Designing a minibinder against a DUF309 domain-containing protein

The target is a DUF309 domain-containing protein from Pseudomonadota.

Target sequence: MTDAEFLAALESARLSPAEFGHRAHLRAAWLYLSGRPFLEACIAMRDSLQRFAASIGKAGLYHETITLAFMSLVAEQMARHPGADWQTLLRLEPELCERDLLSRYYSPERLQDAAARHVLLLNPRAAQEGKEAAST

Starting binder sequence: MSLDEAAKELFDENFPDFDEEEREEFREEFWFFLQYAGEPGINAEQFREAFEEYKDLFLEALEERRAKQ

Folding the sequences together gives this model.
Amino acid sequence: MTDAEFLAALESARLSPAEFGHRAHLRAAWLYLSGRPFLEACIAMRDSLQRFAASIGKAGLYHETITLAFMSLVAEQMARHPGADWQTLLRLEPELCERDLLSRYYSPERLQDAAARHVLLLNPRAAQEGKEAAST
Amino acid sequence: MSLDEAAKELFDENFPDFDEEEREEFREEFWFFLQYAGEPGINAEQFREAFEEYKDLFLEALEERRAKQ
């Protein structure tokens, strides 16, 4: 499947779950980020993920925090590796498709906060429990 | 029980017609599905609940993949 055919299938919600695994998510992120500024790419990714979730009968599954964190991580690696396509990025930075990638940035409880599905949450400082940041 | 052990038990129990290598591959794909379309950041008990919610959808996709071989 070409990149154009892949995006068309994704945007029409015709990909099955077997066709939209971890490598396909990286491919989608890379395609959107390659063709537009970061915020526009995030909007395109959100729209596609919301259509996918609706197509499997789970319209409430979209997760803003996860999606934006992933897009940010991919964009960072693209900036570090100019000219790399998504397959090259995966070879150079295999952690982008590891199942525990986001545990480096968020606690399980933070990701399960209901608000995380609708807005980008920042993780509170783990050792500070709401104390002022200036005291470190 | 570790999350990996809980996932192995569930896939062994529910997909006995797949060999171990296929089940391991399916577990990894299911984990990624949960991370980005399902229930991120879950523990072993929550993984079991998510598995029951999505297992039929996932099985249908896996059978479609095998048919394309």
């Amino acid at each position: 499947m070409t990149d154009a055919e892949f995006l068309a299938a994704l945007e029409s919600a015709r990909l099955s779950p077997a066709e939209f695994g971890h490598r396909a998510h990286l491919r989608a992120a890379w395609l959107y980020l390659s063709g537009r500024p970061f915020l526009e790419a995030c909007i395109a990714m959100r729209d596609s993920l919301q259509r996918f979730a609706a197509s499997i009968g789970k319209a409430g599954l979209y997760h803003e925090t996860i999606t934006l964190a992933f897009m940010s991580l991919v964009a960072e690696q693209m900036a570090r590796h100019p000219g790399a396509d998504w397959q090259t990025l995966l070879r150079l930075e295999p952690e982008l498709c590891e199942r525990d990638l986001l545990s480096r940035y968020y606690s399980p409880e933070r990701l399960q906060d209901a608000a995380a599905r609708h807005v980008l949450l920042l993780n509170p400082r783990a050792a500070q429990e709401g104390k002022e940041a200036a005291s470190t | 029980m570790s999350l990996d052990e809980a996932a192995k038990e569930l896939f062994d129990e529910n997909f006995p017609d797949f060999d171990e290598e296929e089940r391991e591959e399916f577990r990894e794909e299911f984990w990624f599905f949960l991370q980005y379309a399902g229930e991120p950041g879950i523990n072993a008990e929550q993984f079991r609940e998510a598995f029951e919610e999505y297992k039929d959808l996932f099985l249908e996709a896996l059978e479609e993949r095998r048919a394309k071989q």

Every structure and binding effect here is a computed prediction, presumably a reasonable guess, but not a measurement.

Is complex formation favoured or disfavoured by changing the binder's F to V at position 32 and Y to M at position 54? Disfavoured, by prediction. The substitutions remove aromatic rings from the second and third helices. Neither this variant nor the starting design settles into a reliable placement on the target, so contacts cannot explain the decline. The starting design remains the current lead.

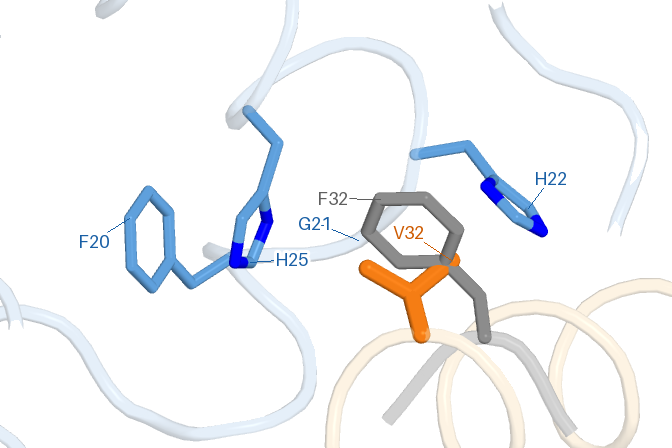
F to V at binder position 32, with the old side chain gray, the new one orange, and target residues F20, G21, H22 and H25 blue. In every panel, a dashed line is a polar contact in that particular model; only those that persist from model to model count as bonds in the text.

What are F to I at position 33 and E to S at position 53 likely to do to binding? Likely diminish it. The binder loses a ring from its second helix and a negative charge from its third. Its placement is still uncertain, leaving no trustworthy contacts to compare, and neither substitution is kept.

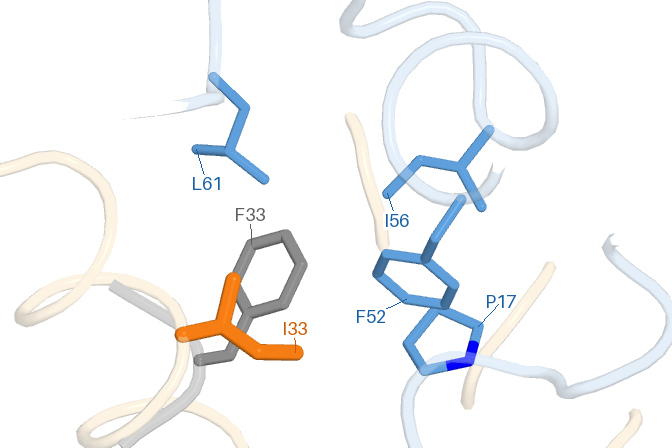
F to I at binder position 33, with target residues P17, F52, I56 and L61.

Does binding survive W to F at position 31 and K to E at position 68 intact? Yes, it is predicted to stay about the same. A smaller ring in the second helix and a reversed charge at the end of the third leave the binder without a clear way to dock, so this says little about either position. The current lead is unchanged.

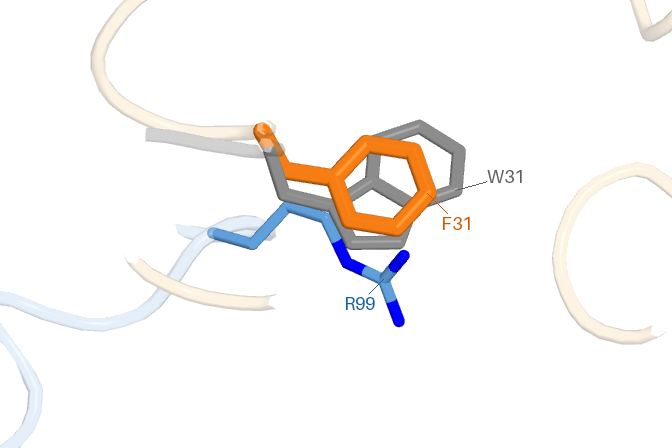
W to F at binder position 31, with target residue R99.

Rank Y to W at position 36 plus A to G at position 37 against the current lead: which binds more strongly? The variant is predicted to be stronger, and it becomes the current lead. A well-defined complex now emerges. In the binder's second helix, W36 lies against target H22, H25, M45, L49 and F70 and hydrogen-bonds to H22, while G37 only grazes target L61 and R117. Tryptophan's broad ring and NH donor plausibly suit this mix of histidines and hydrophobic residues, though glycine may also help by making room.

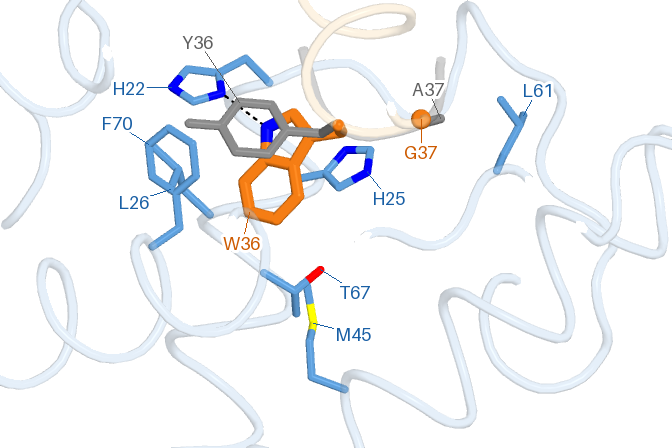
Y to W at binder position 36 and A to G at position 37, with target residues including H22, H25, M45, L61 and F70.

Can W to Q at position 36, with G to S at position 41, be regarded as beneficial for engaging the target? No, the pair is predicted to be severely detrimental and is discarded. The defined binding arrangement disappears. Glutamine can donate a hydrogen bond but cannot replace the ring surface that W36 offers the target. That is the likelier cause, although changing the binder's loop residue G41, which only brushes target P108 and Q112, could contribute.

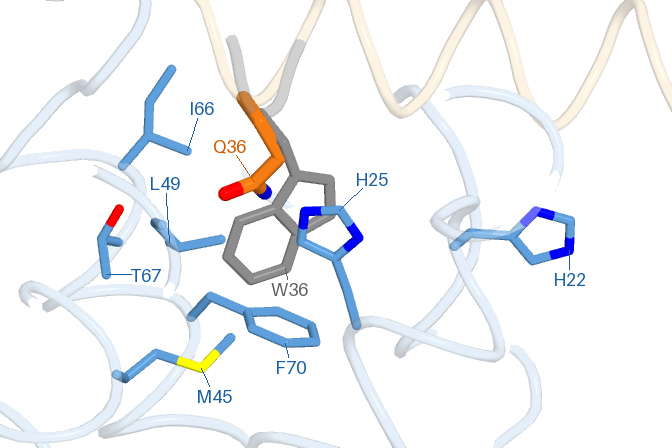
W to Q at binder position 36, with target residues including H22, H25, M45, L49 and F70.

Is complex formation favoured or disfavoured by F to N at position 32 and P to S at position 40? The prediction disfavours it, so the current lead stands. Binder F32, in the second helix, rests on target H22, E98 and R99, whereas N32 reaches only H22. In the loop, P40's packing against target I66 and L111 gives way to a backbone hydrogen bond from S40 to target Q112. That bond and a new contact between binder W36 and target T67 apparently fail to repay the lost nonpolar surface.

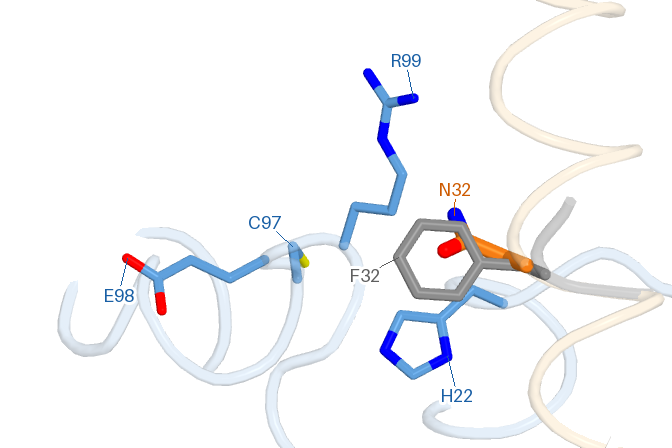
F to N at binder position 32, with target residues H22, C97, E98 and R99.

What are Q to V at position 35 and W to Y at position 36 likely to do to binding? Likely diminish it greatly, and both are rejected. The binder again has no dependable placement. Its Q35 only skims target I66, F70, R99 and L102, so suspicion falls mainly on the loss of W36. Tyrosine, smaller and with its donor placed differently, seems a poor stand-in even with G37 present, though valine's low helix propensity may add to the damage.

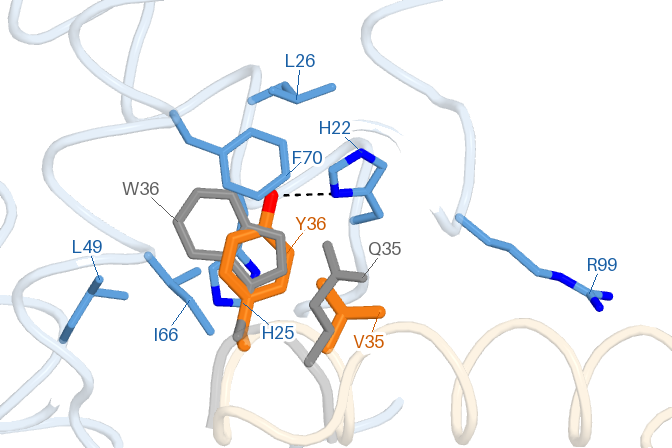
W to Y at binder position 36 and Q to V at position 35, with target residues including H22, H25, L49, F70 and R99.

Does binding survive F to S at position 32 and I to M at position 42 intact? No, the modelled binding weakens, and the current lead is retained. Binder S32 touches target G21 and H22 but gives up F32's contacts with E98 and R99, probably because it is too short. Loop position 42 just grazes target Q112 with either side chain. Binder Q35 and W36 gain packing on target R99 and T67 respectively, and binder Q46 hydrogen-bonds to target Q112, without making up the difference.

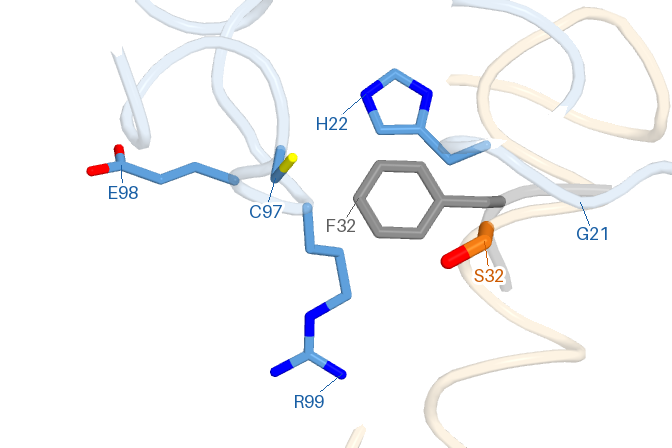
F to S at binder position 32, with target residues G21, H22, C97, E98 and R99.

Which binds more strongly, the current lead or a variant with P to V at position 40 and R to K at position 65? The variant appears far stronger in the prediction and takes over as the current lead. Where P40 meets target I66 and L111, V40 packs against P108 and L111 and makes a backbone hydrogen bond to Q112. Valine keeps a nonpolar side chain while freeing the backbone from proline's ring, which may explain the gain. In the third helix, K65 loses R65's faint contact with target A18. Binder E28 also gains a salt bridge to target R99, while W36 loses its contact with target M45, so the benefit cannot be assigned to valine alone.

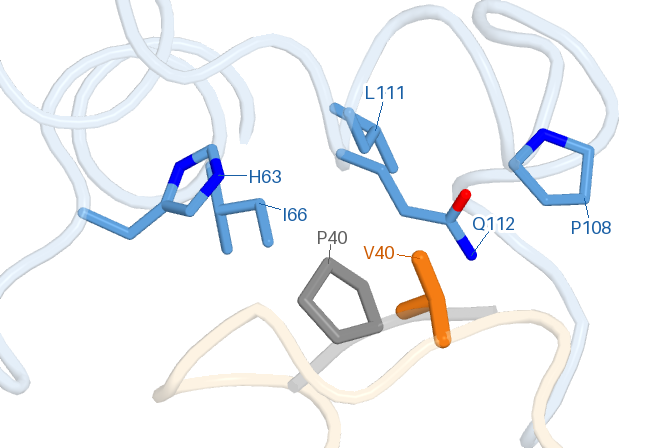
P to V at binder position 40, with target residues H63, I66, P108, L111 and Q112.

Can F to D at position 32, with Y to M at position 54, be regarded as beneficial? No, the pair is expected to be detrimental and is dropped. In the current lead, binder F32 spans target H22, C97, E98 and R99. D32 keeps to G21 and H22, hydrogen-bonding to the H22 backbone, and its charge may be unwelcome near E98. Binder M54 packs on target K58 as Y54 does. Despite some new packing along the second helix, binder V40 loses its contact with target P108 and its bond to Q112, and binder E53 stops packing on target K58.

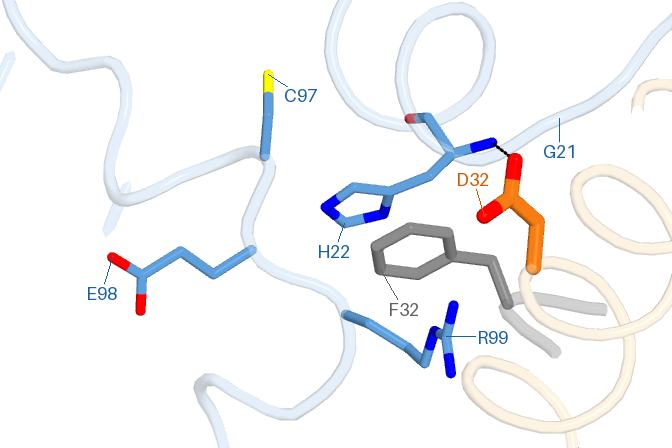
F to D at binder position 32, with target residues G21, H22, C97, E98 and R99.

Is complex formation favoured or disfavoured by W to F at position 31 and F to N at position 32? Disfavoured in the model, so neither is carried forward. Binder position 31 packs on target R99 with either ring, but N32 retains only target H22, losing C97, E98 and R99. A new contact between binder Q35 and target F70 does not compensate. The contacts again point to a need for the ring at position 32.

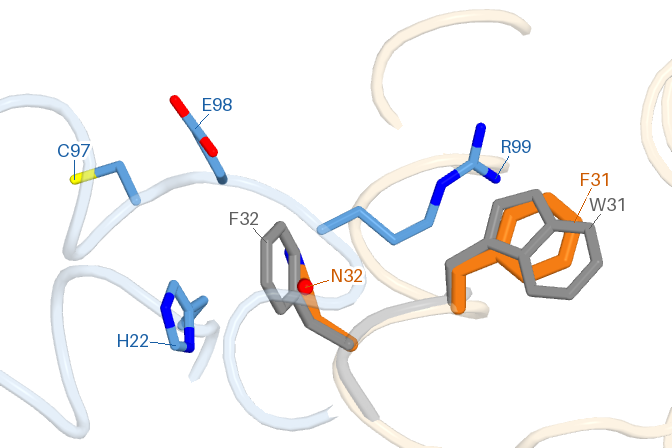
F to N at binder position 32 and W to F at position 31, with target residues H22, C97, E98 and R99.

What are F to I at position 33 and L to M at position 62 likely to do to binding? Likely diminish it, leaving the current lead in place. Binder F33 leans on target I56 and L61, while I33 makes no lasting contact, suggesting that this hydrophobic patch calls for reach as well as nonpolar character. In the third helix, M62 loses only L62's glancing contact with target A18.

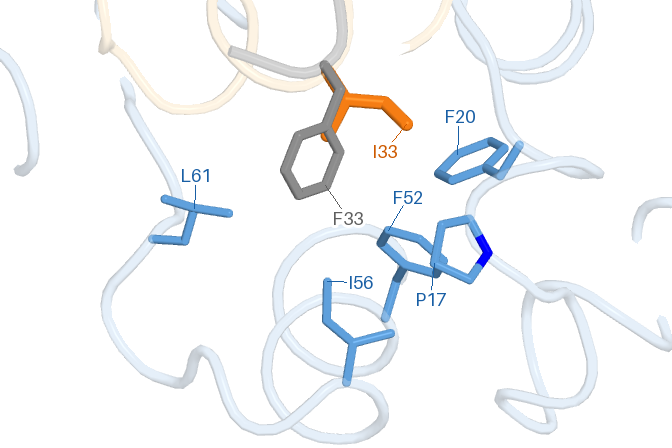
F to I at binder position 33, with target residues P17, F20, F52, I56 and L61.

Does binding survive V to S at position 40 and L to F at position 57 intact? No, it is predicted to weaken sharply, and the variant is set aside. Binder S40 merely brushes target D100, P108, L111 and Q112, without V40's packing or backbone hydrogen bond. In the third helix, F57 meets target P17 and I56 just as L57 does. The small polar residue in the loop is the more evident problem, although the bulkier F57 cannot be cleared.

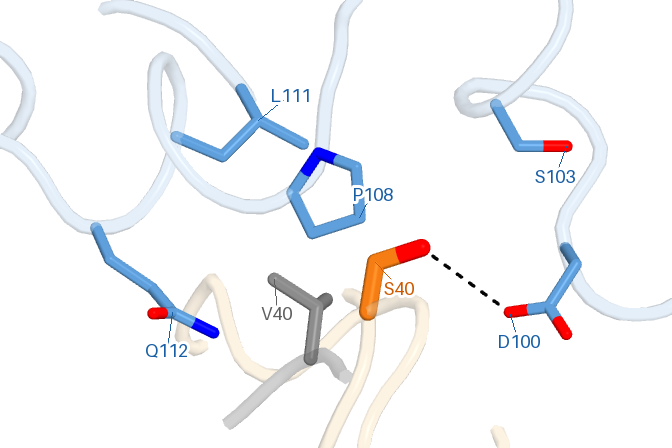
V to S at binder position 40, with target residues D100, S103, P108, L111 and Q112.

Rank E to A at position 29 plus Q to R at position 35 against the current lead: which binds more strongly? The current lead does, by a wide predicted margin, and it stays. Binder A29 touches target A18 but cannot make E29's hydrogen bond to the target H22 backbone. R35 trades Q35's contact with target L102 for packing on R99 and D100 and hydrogen bonds to the E98 and R99 backbones. Meanwhile, binder F32 shifts from target E98 and R99 toward G21 and H25, and W36 loses its bond to H22. The new bonds seem to come at the expense of the aromatic anchors.

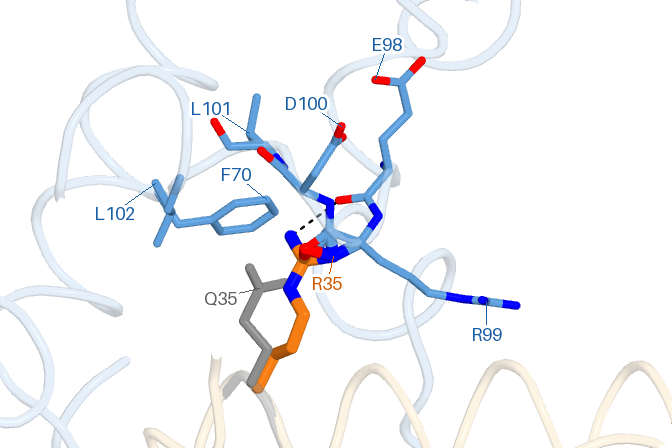
Q to R at binder position 35, with target residues including E98, R99, D100 and L102.

Can E to M at position 28, with F to E at position 32, be regarded as beneficial? No, the predicted harm is large, and neither is adopted. Uncharged M28 forfeits the binder's E28 salt bridge to target R99 and finds no stable partner. Binder E32 packs on target H22 and bonds to its backbone but abandons C97, E98 and R99. Both substitutions loosen the hold on the same target loop, which may account for the size of the drop.

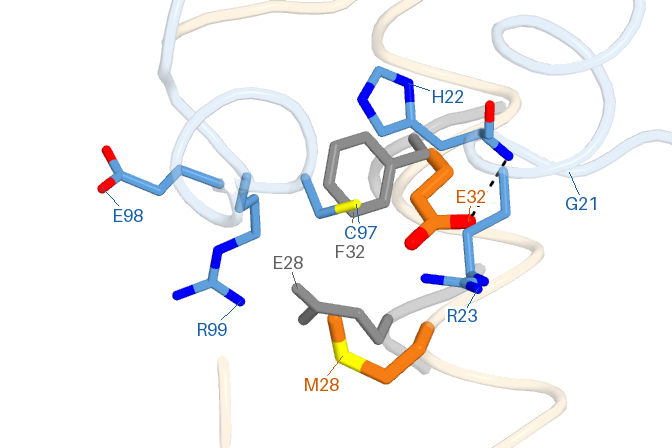
F to E at binder position 32 and E to M at position 28, with target residues including H22, C97, E98 and R99.

Is complex formation favoured or disfavoured by R to K at position 23 and F to M at position 26? Favoured, by prediction, and the variant becomes the current lead. Neither position, both in the binder's second helix, touches the target consistently before or after. Elsewhere, binder E64 gains a hydrogen bond to target S16 and packing on A18, though it nears the like-charged E19, and binder F58 leaves target P17. A subtle resettling of the helices is possible, but the contacts do not directly explain the gain.

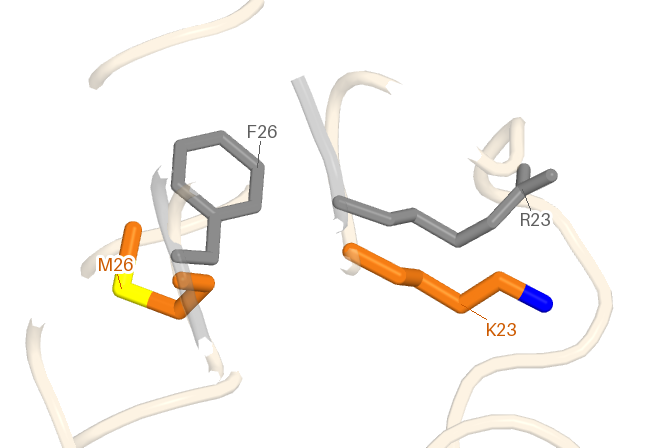
R to K at binder position 23 and F to M at position 26, with no target residue close enough to be drawn.

This design is the best overall, with a well-defined modelled interface and far better predicted binding than the start. It carries K23, M26, W36, G37, V40 and K65.

Final binder sequence: MSLDEAAKELFDENFPDFDEEEKEEMREEFWFFLQWGGEVGINAEQFREAFEEYKDLFLEALEEKRAKQ

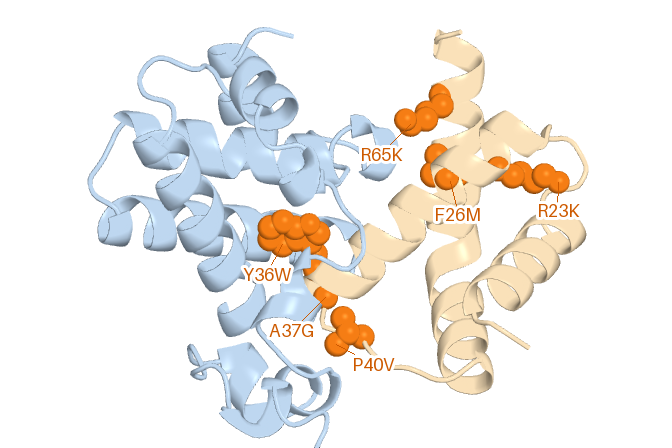
The whole final complex, with the target pale blue, the binder pale orange, and the side chains that differ from the start as orange spheres.

Substitutions come in pairs throughout, so the preferences at single positions are inferences. The predictions favour a binder whose second helix presents large aromatic side chains: W36 against target H22, H25, L49, T67 and F70, with a hydrogen bond to H22; F32 spanning target H22 and C97 to R99; and F33 reaching target I56 and L61. Beside them, G37 makes a backbone hydrogen bond to target R117, and the loop does best with nonpolar V40 on target P108 and L111, its backbone bonded to Q112.

Around this core, the predictions favour keeping acidic E28 for target R99, which binder D4 and W31 also engage, and E29 for the target H22 backbone. The binder's third helix adds nonpolar packing from Y54, L57 and A61 on target K58, P17, I56 and A18, with salt bridges from E53 to target K58 and from K68 to target E19, though these are less well tested. The predictions argue against glutamine or tyrosine at binder position 36, polar or acidic residues at 32, isoleucine at 33, serine at 40, and new hydrogen bonds gained at the cost of aromatic packing.